The target was bacterial 5-dehydro-4-deoxyglucarate dehydratase.

Target sequence: MSTSNICKNWKGVFGFPITPMKKDLTVDLDGLARNVAEMVKHPFCALVAAGGTGELYSLSVDEIADVTRVTVEAAGGKMDVVAGTGYNAAMGAEIARRAEKAGAACILALPPYYINAPEEGLFAYYEAIGSASGLPLMLYSRDWAVFSANQVARLAARVPTLAGWKDGQGDARKYQRIMQEVGDRLAWFGGIGDDCVPPYFAIGVQAYTSSISNIAPKLSLALAEAGMARDFPKLDALMKKYVHPLYAIRERVRGYEVSVMKDAMGMLGMAGGPVRPPLENTRPKDLEDTRALMEVYRDVL

Starting minibinder: MSIQERLEELREEAEEFKEKIEEGEDDPSYSNEKAYADYQELYEMFMELLADSDLSEDDRDEAVEIFSEVLMAYRGFRYYN

The two are predicted to dock like this:
């Protein structure tokens, strides 16, 4: 284990850029650079390139590498970049090696594609990715990548680069018990979304990954600030006015957590564009409702 | 109401909500709008508990447990028609 765990420094909010696309569904790297250049003006603890919000699952290995490189370049040394990886051991390892070359500070490993793997296979998957580069590993626990506290402890012993944990299961009390049993060996992050900020900060996570960071950086930072300060009346007011209405639109169709954010970004003059299959672009009513909500957001832009 | 009474109310309404979500997947009378409204009421009850300076750590942990189930049930809900 290194003499310092960089993940321990990351507190508050991860900025979580979408991957903008052109009408022909090619990646809009110039748009990405512009979006990132705006995001680094805000005190996010790090940016996550090509994560779930970044549509990792819709990108080729070459495109993921390009997105990571452009995100690091556009961050201009002002902010650490965490690079998404996943799919399978071979692709995930290759993505991790290219992320290191591009200057990423950490890799975020999504669950393996398709397979609800047995324990040994799942551990070997993370070991293959974690050993492919010198970068610290953040594990995204979602879907079938579900772990008991004992499993987390054993994985951390087996994969020396494992440094951080992003919760994607949403069971905040179970996560709290894992955090308590494993302790400060890892940094603990909330990964389910902006709507889980109250339970996450009630159990003591140090930062959360924010979809809202794409459109309203000040709001995402205010949510974490209120959560960390235990200013629950202020947090409730922000959640009620801004977060819940947005998440209600996002929950209409699976995948709208990306599509709606891209629409909102376009309405605000940032690069967004369409989503790739199997995600769906929004319907006219969804677009109408998103536009109306962005008028409400004016107070927090 | 005492903190214990508010926790019991939260638990009871959370269980009712989870039942509505499970049954509502095939019931057009339980719309996304109604589910959202019910979810918002439970969210408010949870946030009011968290804001109470008398809330013990054990009671906080219980409120978080109850509410985490509400949140995950709501996120799974989709209008099928």
């Amino acid at each position: 284990m290194s003499t310092s765990n960089i993940c321990k420094n990351w507190k508050g909010v991860f900025g979580f850029p979408i991957t903008p696309m052109k009408k022909d569904l090619t990646v809009d790297l110039d748009g990405l650079a512009r979006n990132v250049a705006e995001m680094v003006k805000h005190p996010f603890c790090a940016l996550v390139a090509a994560g779930g919000t970044g549509e990792l699952y819709s990108l080729s290995v070459d495109e993921i590498a390009d997105v990571t490189r452009v995100t690091v370049e556009a961050a201009g040394g002002k902010m650490d970049v965490v690079a998404g990886t996943g799919y399978n051991a071979a692709m995930g390892a290759e993505i991790a090696r290219r992320a290191e070359k591009a200057g990423a500070a950490c890799i975020l490993a999504l669950p393996p594609y398709y397979i609800n793997a047995p324990e040994e296979g799942l551990f070997a998957y993370y070991e293959a990715i974690g050993s492919a580069s010198g970068l610290p590993l953040m594990l995204y626990s979602r879907d079938w990548a579900v772990f008991s506290a004992n499993q987390v402890a054993r994985l951390a012993a087996r994969v020396p680069t494992l440094a951080g944990w992003k919760d994607g299961q949403g069971d905040a009390r179970k996560y709290q018990r894992i955090m308590q049993e494993v302790g400060d060996r890892l940094a603990w992050f909330g990964g389910i979304g902006d709507d889980c900020v109250p339970p996450y900060f009630a159990i003591g996570v140090q930062a959360y990954t924010s979809s809202i960071s794409n459109i309203a950086p000040k709001l995402s930072l205010a949510l974490a600030e209120a959560g960390m300060a235990r200013d629950f009346p202020k947090l409730d007011a922000l959640m009620k006015k801004y977060v819940h209405p947005l998440y209600a639109i996002r929950e209409r169709v699976r995948g709208y957590e990306v599509s709606v954010m891209k629409d909102a970004m376009g309405m605000l003059g940032m690069a967004g564009g369409p989503v790739r299959p199997p995600l769906e672009n929004t319907r006219p009513k969804d677009l109408e409702d998103t536009r109306a909500l962005m008028e409400v957001y004016r107070d927090v832009l | 109401m005492s903190i214990q009474e508010r926790l019991e109310e939260l638990r009871e309404e959370a269980e009712e909500f989870k039942e509505k979500i499970e049954e509502g997947e095939d019931d057009p009378s339980y719309s996304n709008e109604k589910a959202y409204a019910d979810y918002q009421e439970l969210y408010e009850m949870f946030m009011e508990l968290l804001a109470d300076s008398d809330l013990s750590e054990d009671d906080r942990d219980e409120a978080v447990e109850i509410f985490s189930e509400v949140l995950m049930a709501y996120r799974g809900f989709r209008y099928y028609n």

All structures and changes in binding described here were computed, not measured.

The first candidate combined Y43→N and F46→Y on binder helix 2 with S68→K and R78→N on helix 3. Y43 and F46 had covered target P198 and P199, S68 had hydrogen-bonded to target A172, and R78 had formed a salt bridge with target E251. The mutations made predicted binding far inferior to that of the reference, then the starting design. No reliable pose emerged; lost ring packing and charge pairing may both have contributed.

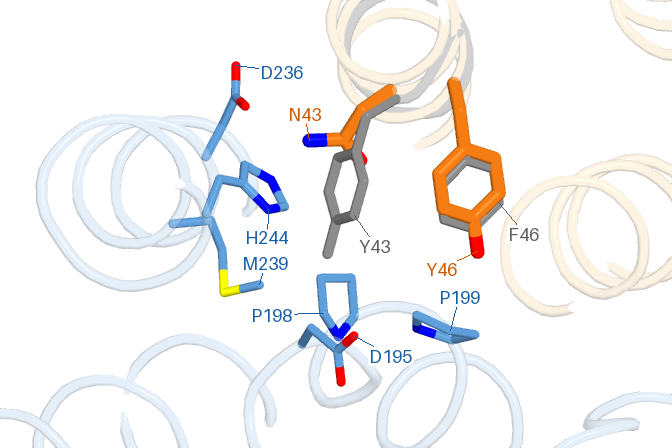
Y43→N and F46→Y overlaid on the reference pose near target P198 and P199, with old side chains gray, new ones orange and target residues blue. These views use one predicted model apiece and draw its polar contacts as dashes; the text follows the consensus of the predictions, so the two can differ.

The second candidate carried Y36→V, F46→M, R75→L and R78→Y. On the target, Y36 had touched H244 and A248, F46 had touched P199, and the arginines had paired with D195 and E251. It was predicted to be a much weaker binder and could not be placed reliably, perhaps because two target acids lost their partners.

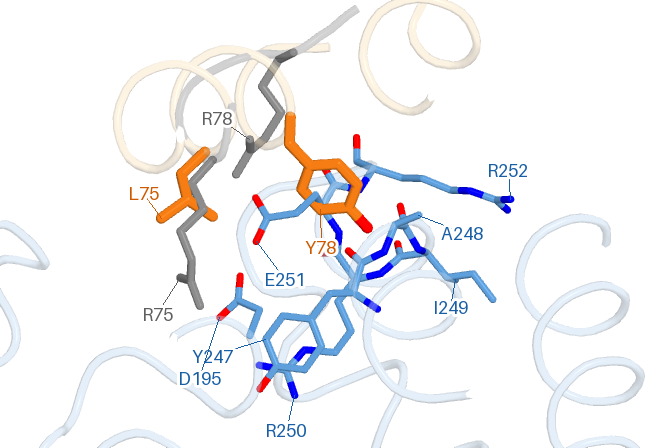
R75→L and R78→Y overlaid on the reference pose near target D195 and E251.

D61→L and L71→F changed helix 3, where D61 had bonded to target R173 and Q176, and L71 had touched target C196. The computed consequence was a gain in binding, and this candidate became the reference. L61 lay against the same two residues without the salt bridge, while F71 reached target I192, D195 and C196. Broader nonpolar contact plausibly helped, although neither mutation was tested alone.

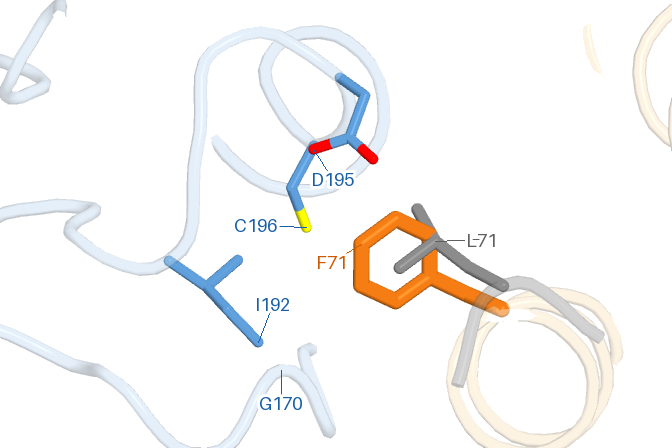
L71→F beside target I192, D195 and C196.

N32→F and A51→K followed on helix 2. N32 had lacked a steady partner, and A51 had touched target P233. Predicted binding was on par with the reference, so neither was kept. F32 met target E251 and K51 formed a salt bridge with target D236, but these added contacts brought no evident benefit, possibly because K51 also approached the positive target K240.

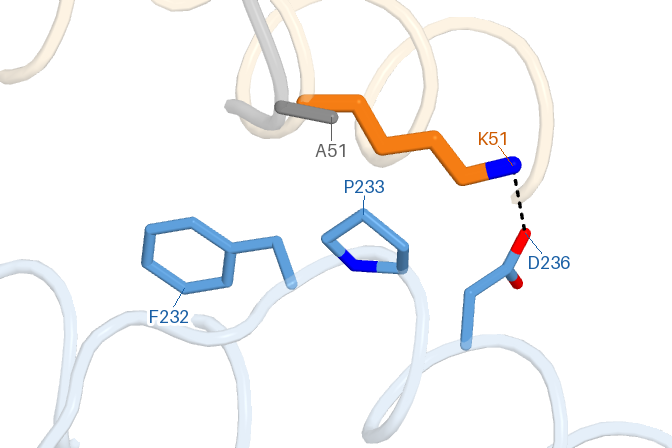
A51→K beside target F232, P233 and D236.

A51→K returned with L42→G, Y43→K and E44→Q. L42 had made no steady contact, Y43 had rested on target P198, M239 and H244, and E44 had paired with target K240. Carrying all four, the binder was predicted to be stronger and became the reference. K43 formed a salt bridge with target D195 and hydrogen-bonded to target H244, K51 again paired with target D236, Q44 only grazed the surface, and G42 stayed unengaged. Binder N32 and E33 also settled against target R252. Lysine's fit beside an acid was a plausible cause, though not an isolated one.

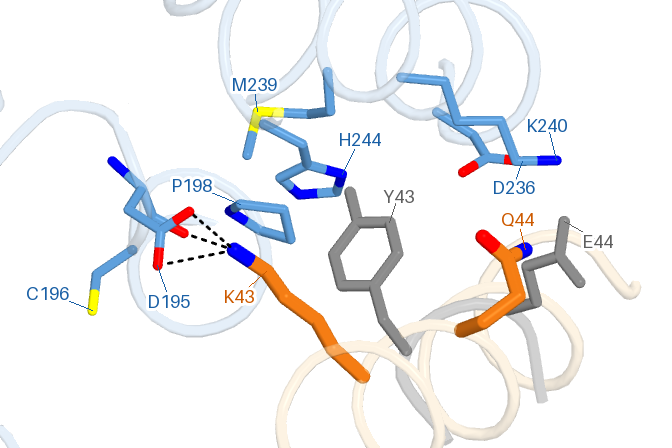
Y43→K and E44→Q near target D195, K240 and H244.

N32→Q and E33→L replaced a hydrogen bond and a salt bridge to target R252. The modelled effect on binding was a loss. Q32 merely brushed target E251 and L33 found no steady partner, suggesting that the polar contacts with R252 had been useful.

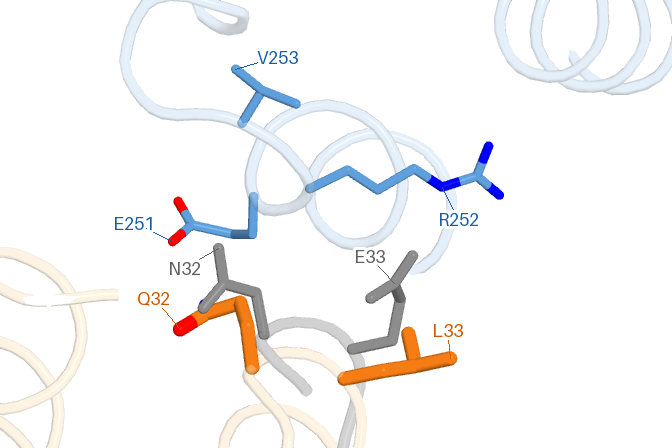
N32→Q and E33→L near target E251 and R252.

E33→W and K51→Y put aromatic rings in place of the charges paired with target R252 and D236. They left the binder far inferior to the reference in predicted binding, with no dependable pose. Neither ring could preserve a salt bridge, which may explain the result.

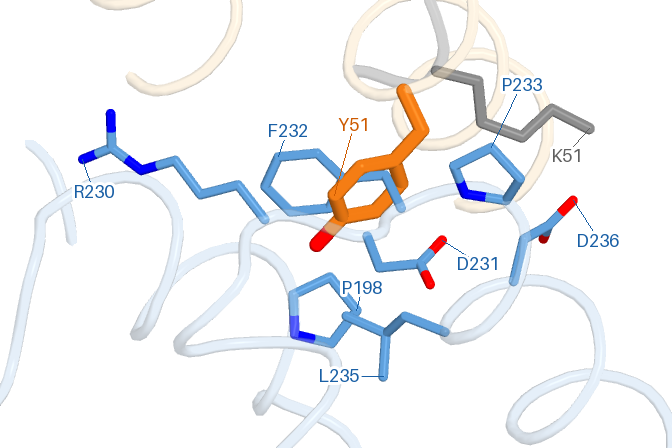
K51→Y overlaid on the reference pose near target F232, P233 and D236.

Next came M47→N, K51→I, R60→Y and M72→L. On the target, M47 had touched P198 and D236, K51 had paired with D236, R60 had bonded to the A202 backbone, and M72 had touched D171. This binder was expected to be much weaker than the reference. Without a trustworthy pose the cause stayed uncertain, though short, polar asparagine seemed a poor substitute for methionine against proline.

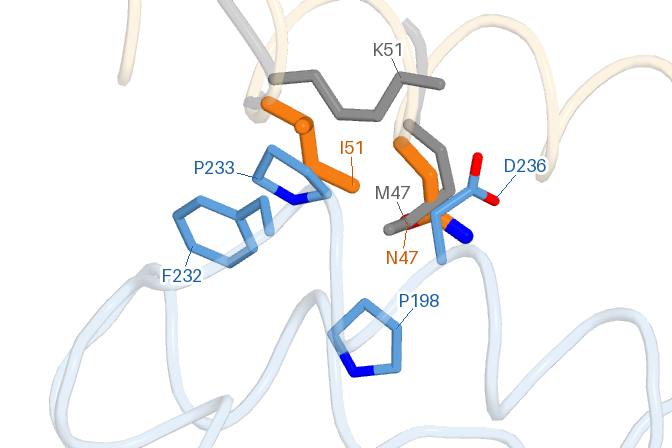
K51→I and M47→N overlaid on the reference pose near target P198 and D236.

E33→D shortened the partner of target R252, while R78→L removed the charge facing target E251. The predicted result was a large loss of binding, and no clear pose. Leucine could not form a salt bridge, and aspartate may have lacked the reach for one.

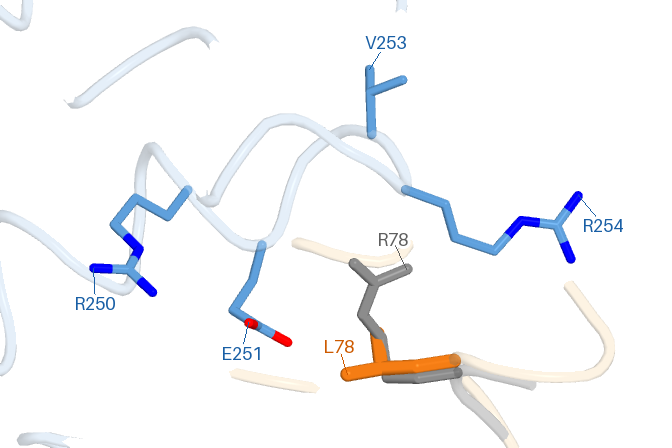
R78→L overlaid on the reference pose near target E251.

E33→L and K51→L placed leucines at the positions paired with target R252 and D236. Computed binding fell far below the reference, and placement was unreliable. E33→L had cost less alongside N32→Q, hinting that K51 mattered in this background.

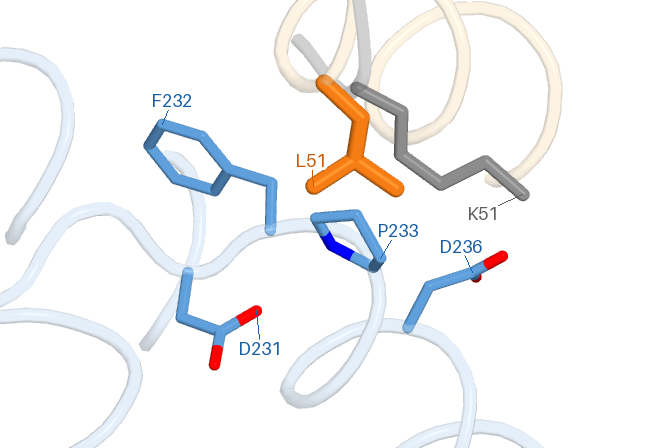
K51→L overlaid on the reference pose near target P233 and D236.

Another candidate combined Y36→W, Y39→F, F46→M and L61→Q. Y36 had hydrogen-bonded to target D195, which Y39 only grazed; F46 had covered target P198 and P199, and L61 target R173 and Q176. The binder was predicted to be far weaker, with no settled pose. Losing the Y36 hydroxyl or the nonpolar packing could have been responsible.

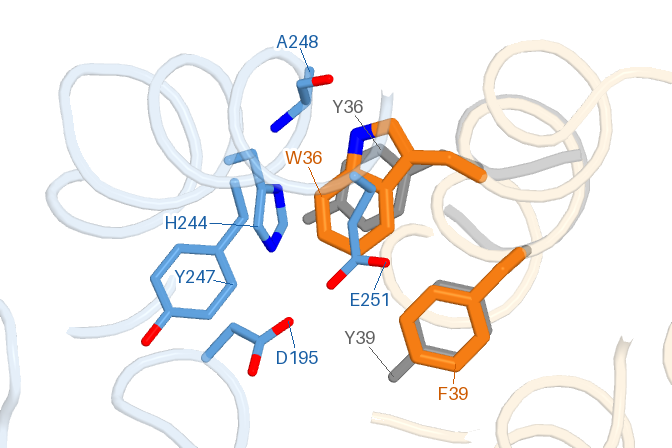
Y36→W and Y39→F near target D195, Y247 and A248.

L50→Q and Y80→G altered a leucine lying on target A202 and F232 and a tyrosine whose backbone bonded to target R254. The modelled consequence was a large loss of binding, without a credible pose. Glutamine probably suited the hydrophobic patch poorly, and glycine may have loosened the end of helix 3.

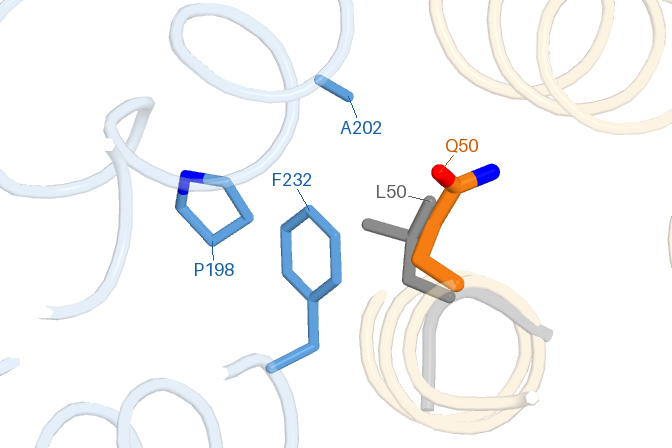
L50→Q overlaid on the reference pose near target A202 and F232.

R75→L and R78→Q removed two helix 3 arginines. In the reference, R75 had contacted target G168 and Q169, and R78 had paired with target E251. The mutations made predicted binding far inferior and left the pose unresolved. Both arginines had hydrogen-bonded to the target backbone, so reach may have mattered along with charge.

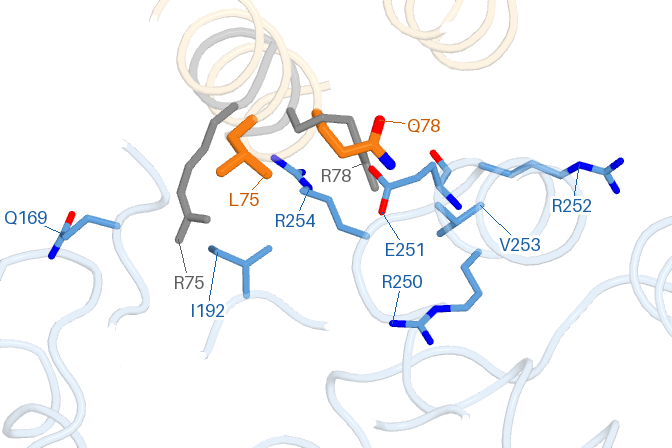
R75→L and R78→Q overlaid on the reference pose near target Q169 and E251.

F67→L and F71→Y changed one ring resting on target P199 and another against target G170, I192 and C196. Carrying both, the binder was expected to be much weaker, and no convincing pose appeared. Leucine may have covered the proline less well, or the added hydroxyl may have been hard to accommodate.

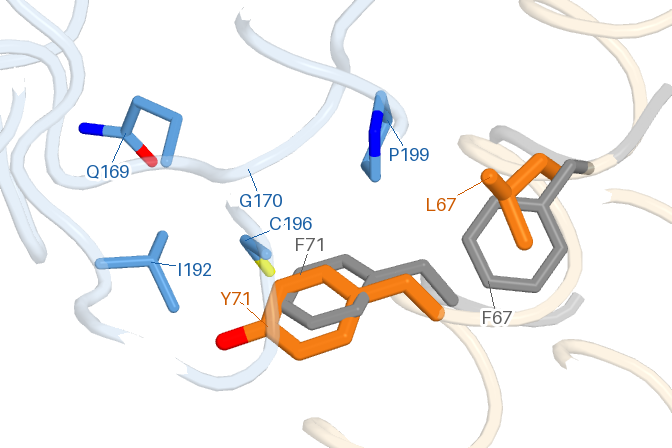
F71→Y and F67→L overlaid on the reference pose near target I192, C196 and P199.

K43→G, E65→L, F71→M and Y74→L came together. On the target, K43 had paired with D195, E65 with R173 and R177, F71 had lain against I192 and C196, and Y74 had hydrogen-bonded to E251. The computed effect was a large loss of binding. The pose shifted: G43 and L74 had no steady partners, L65 touched target A172 and R173, and M71 met target D195, C196 and P199. Binder F46 also left the prolines. The new packing apparently could not replace what was lost.

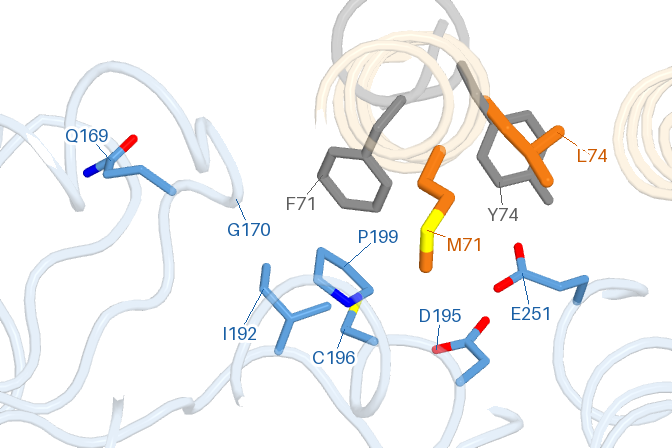
F71→M and Y74→L near target C196, P199 and E251.

Y39→H, F46→M, E65→G and R78→E changed residues that had, respectively, grazed target D195, covered the target prolines, paired with target R173 and R177, and paired with target E251. Predicted binding was far inferior to the reference. G65 skimmed target R173, the other three held no steady contact, and packing against target R252 was lost. Repulsion between E78 and target E251 plausibly added to the damage.

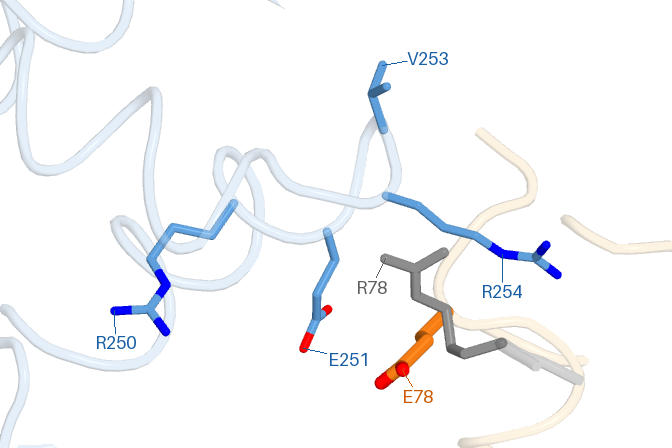
R78→E near target E251 and R254.

The best design was the fifth candidate, carrying L42→G, Y43→K, E44→Q, A51→K, D61→L and L71→F. It was predicted to bind far better than the start, with a confidently modelled interface.

Final sequence: MSIQERLEELREEAEEFKEKIEEGEDDPSYSNEKAYADYQEGKQMFMELLKDSDLSEDDRLEAVEIFSEVFMAYRGFRYYN

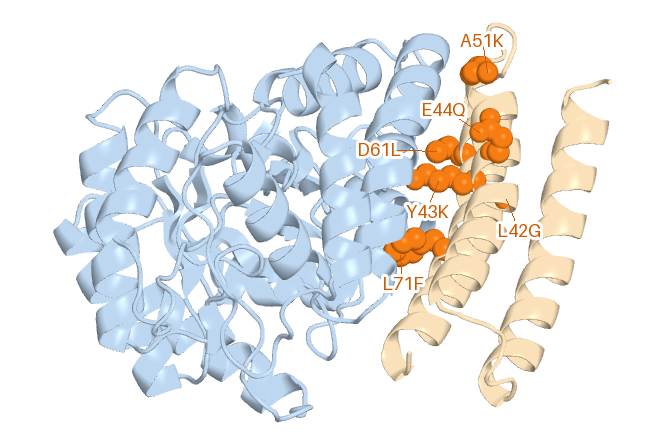
The final complex, with the target pale blue, the binder pale orange and side chains differing from the start as orange spheres.

The predictions favored a nonpolar center: binder F46, M47 and F67 over target P198 and P199, L50 against target A202 and F232, and F71 against target I192 and C196, with L61 along target R173. Around it they favored complementary charges, with binder E33, K43, K51, E65 and R78 facing target R252, D195, D236, R173 and E251 respectively, supported by hydrogen bonds from binder N32, Y36, Y74 and R75. Because mutations always came in groups, individual roles remained inferences. The combinations to avoid were those that neutralized or reversed these charges, or made the central side chains smaller or more polar.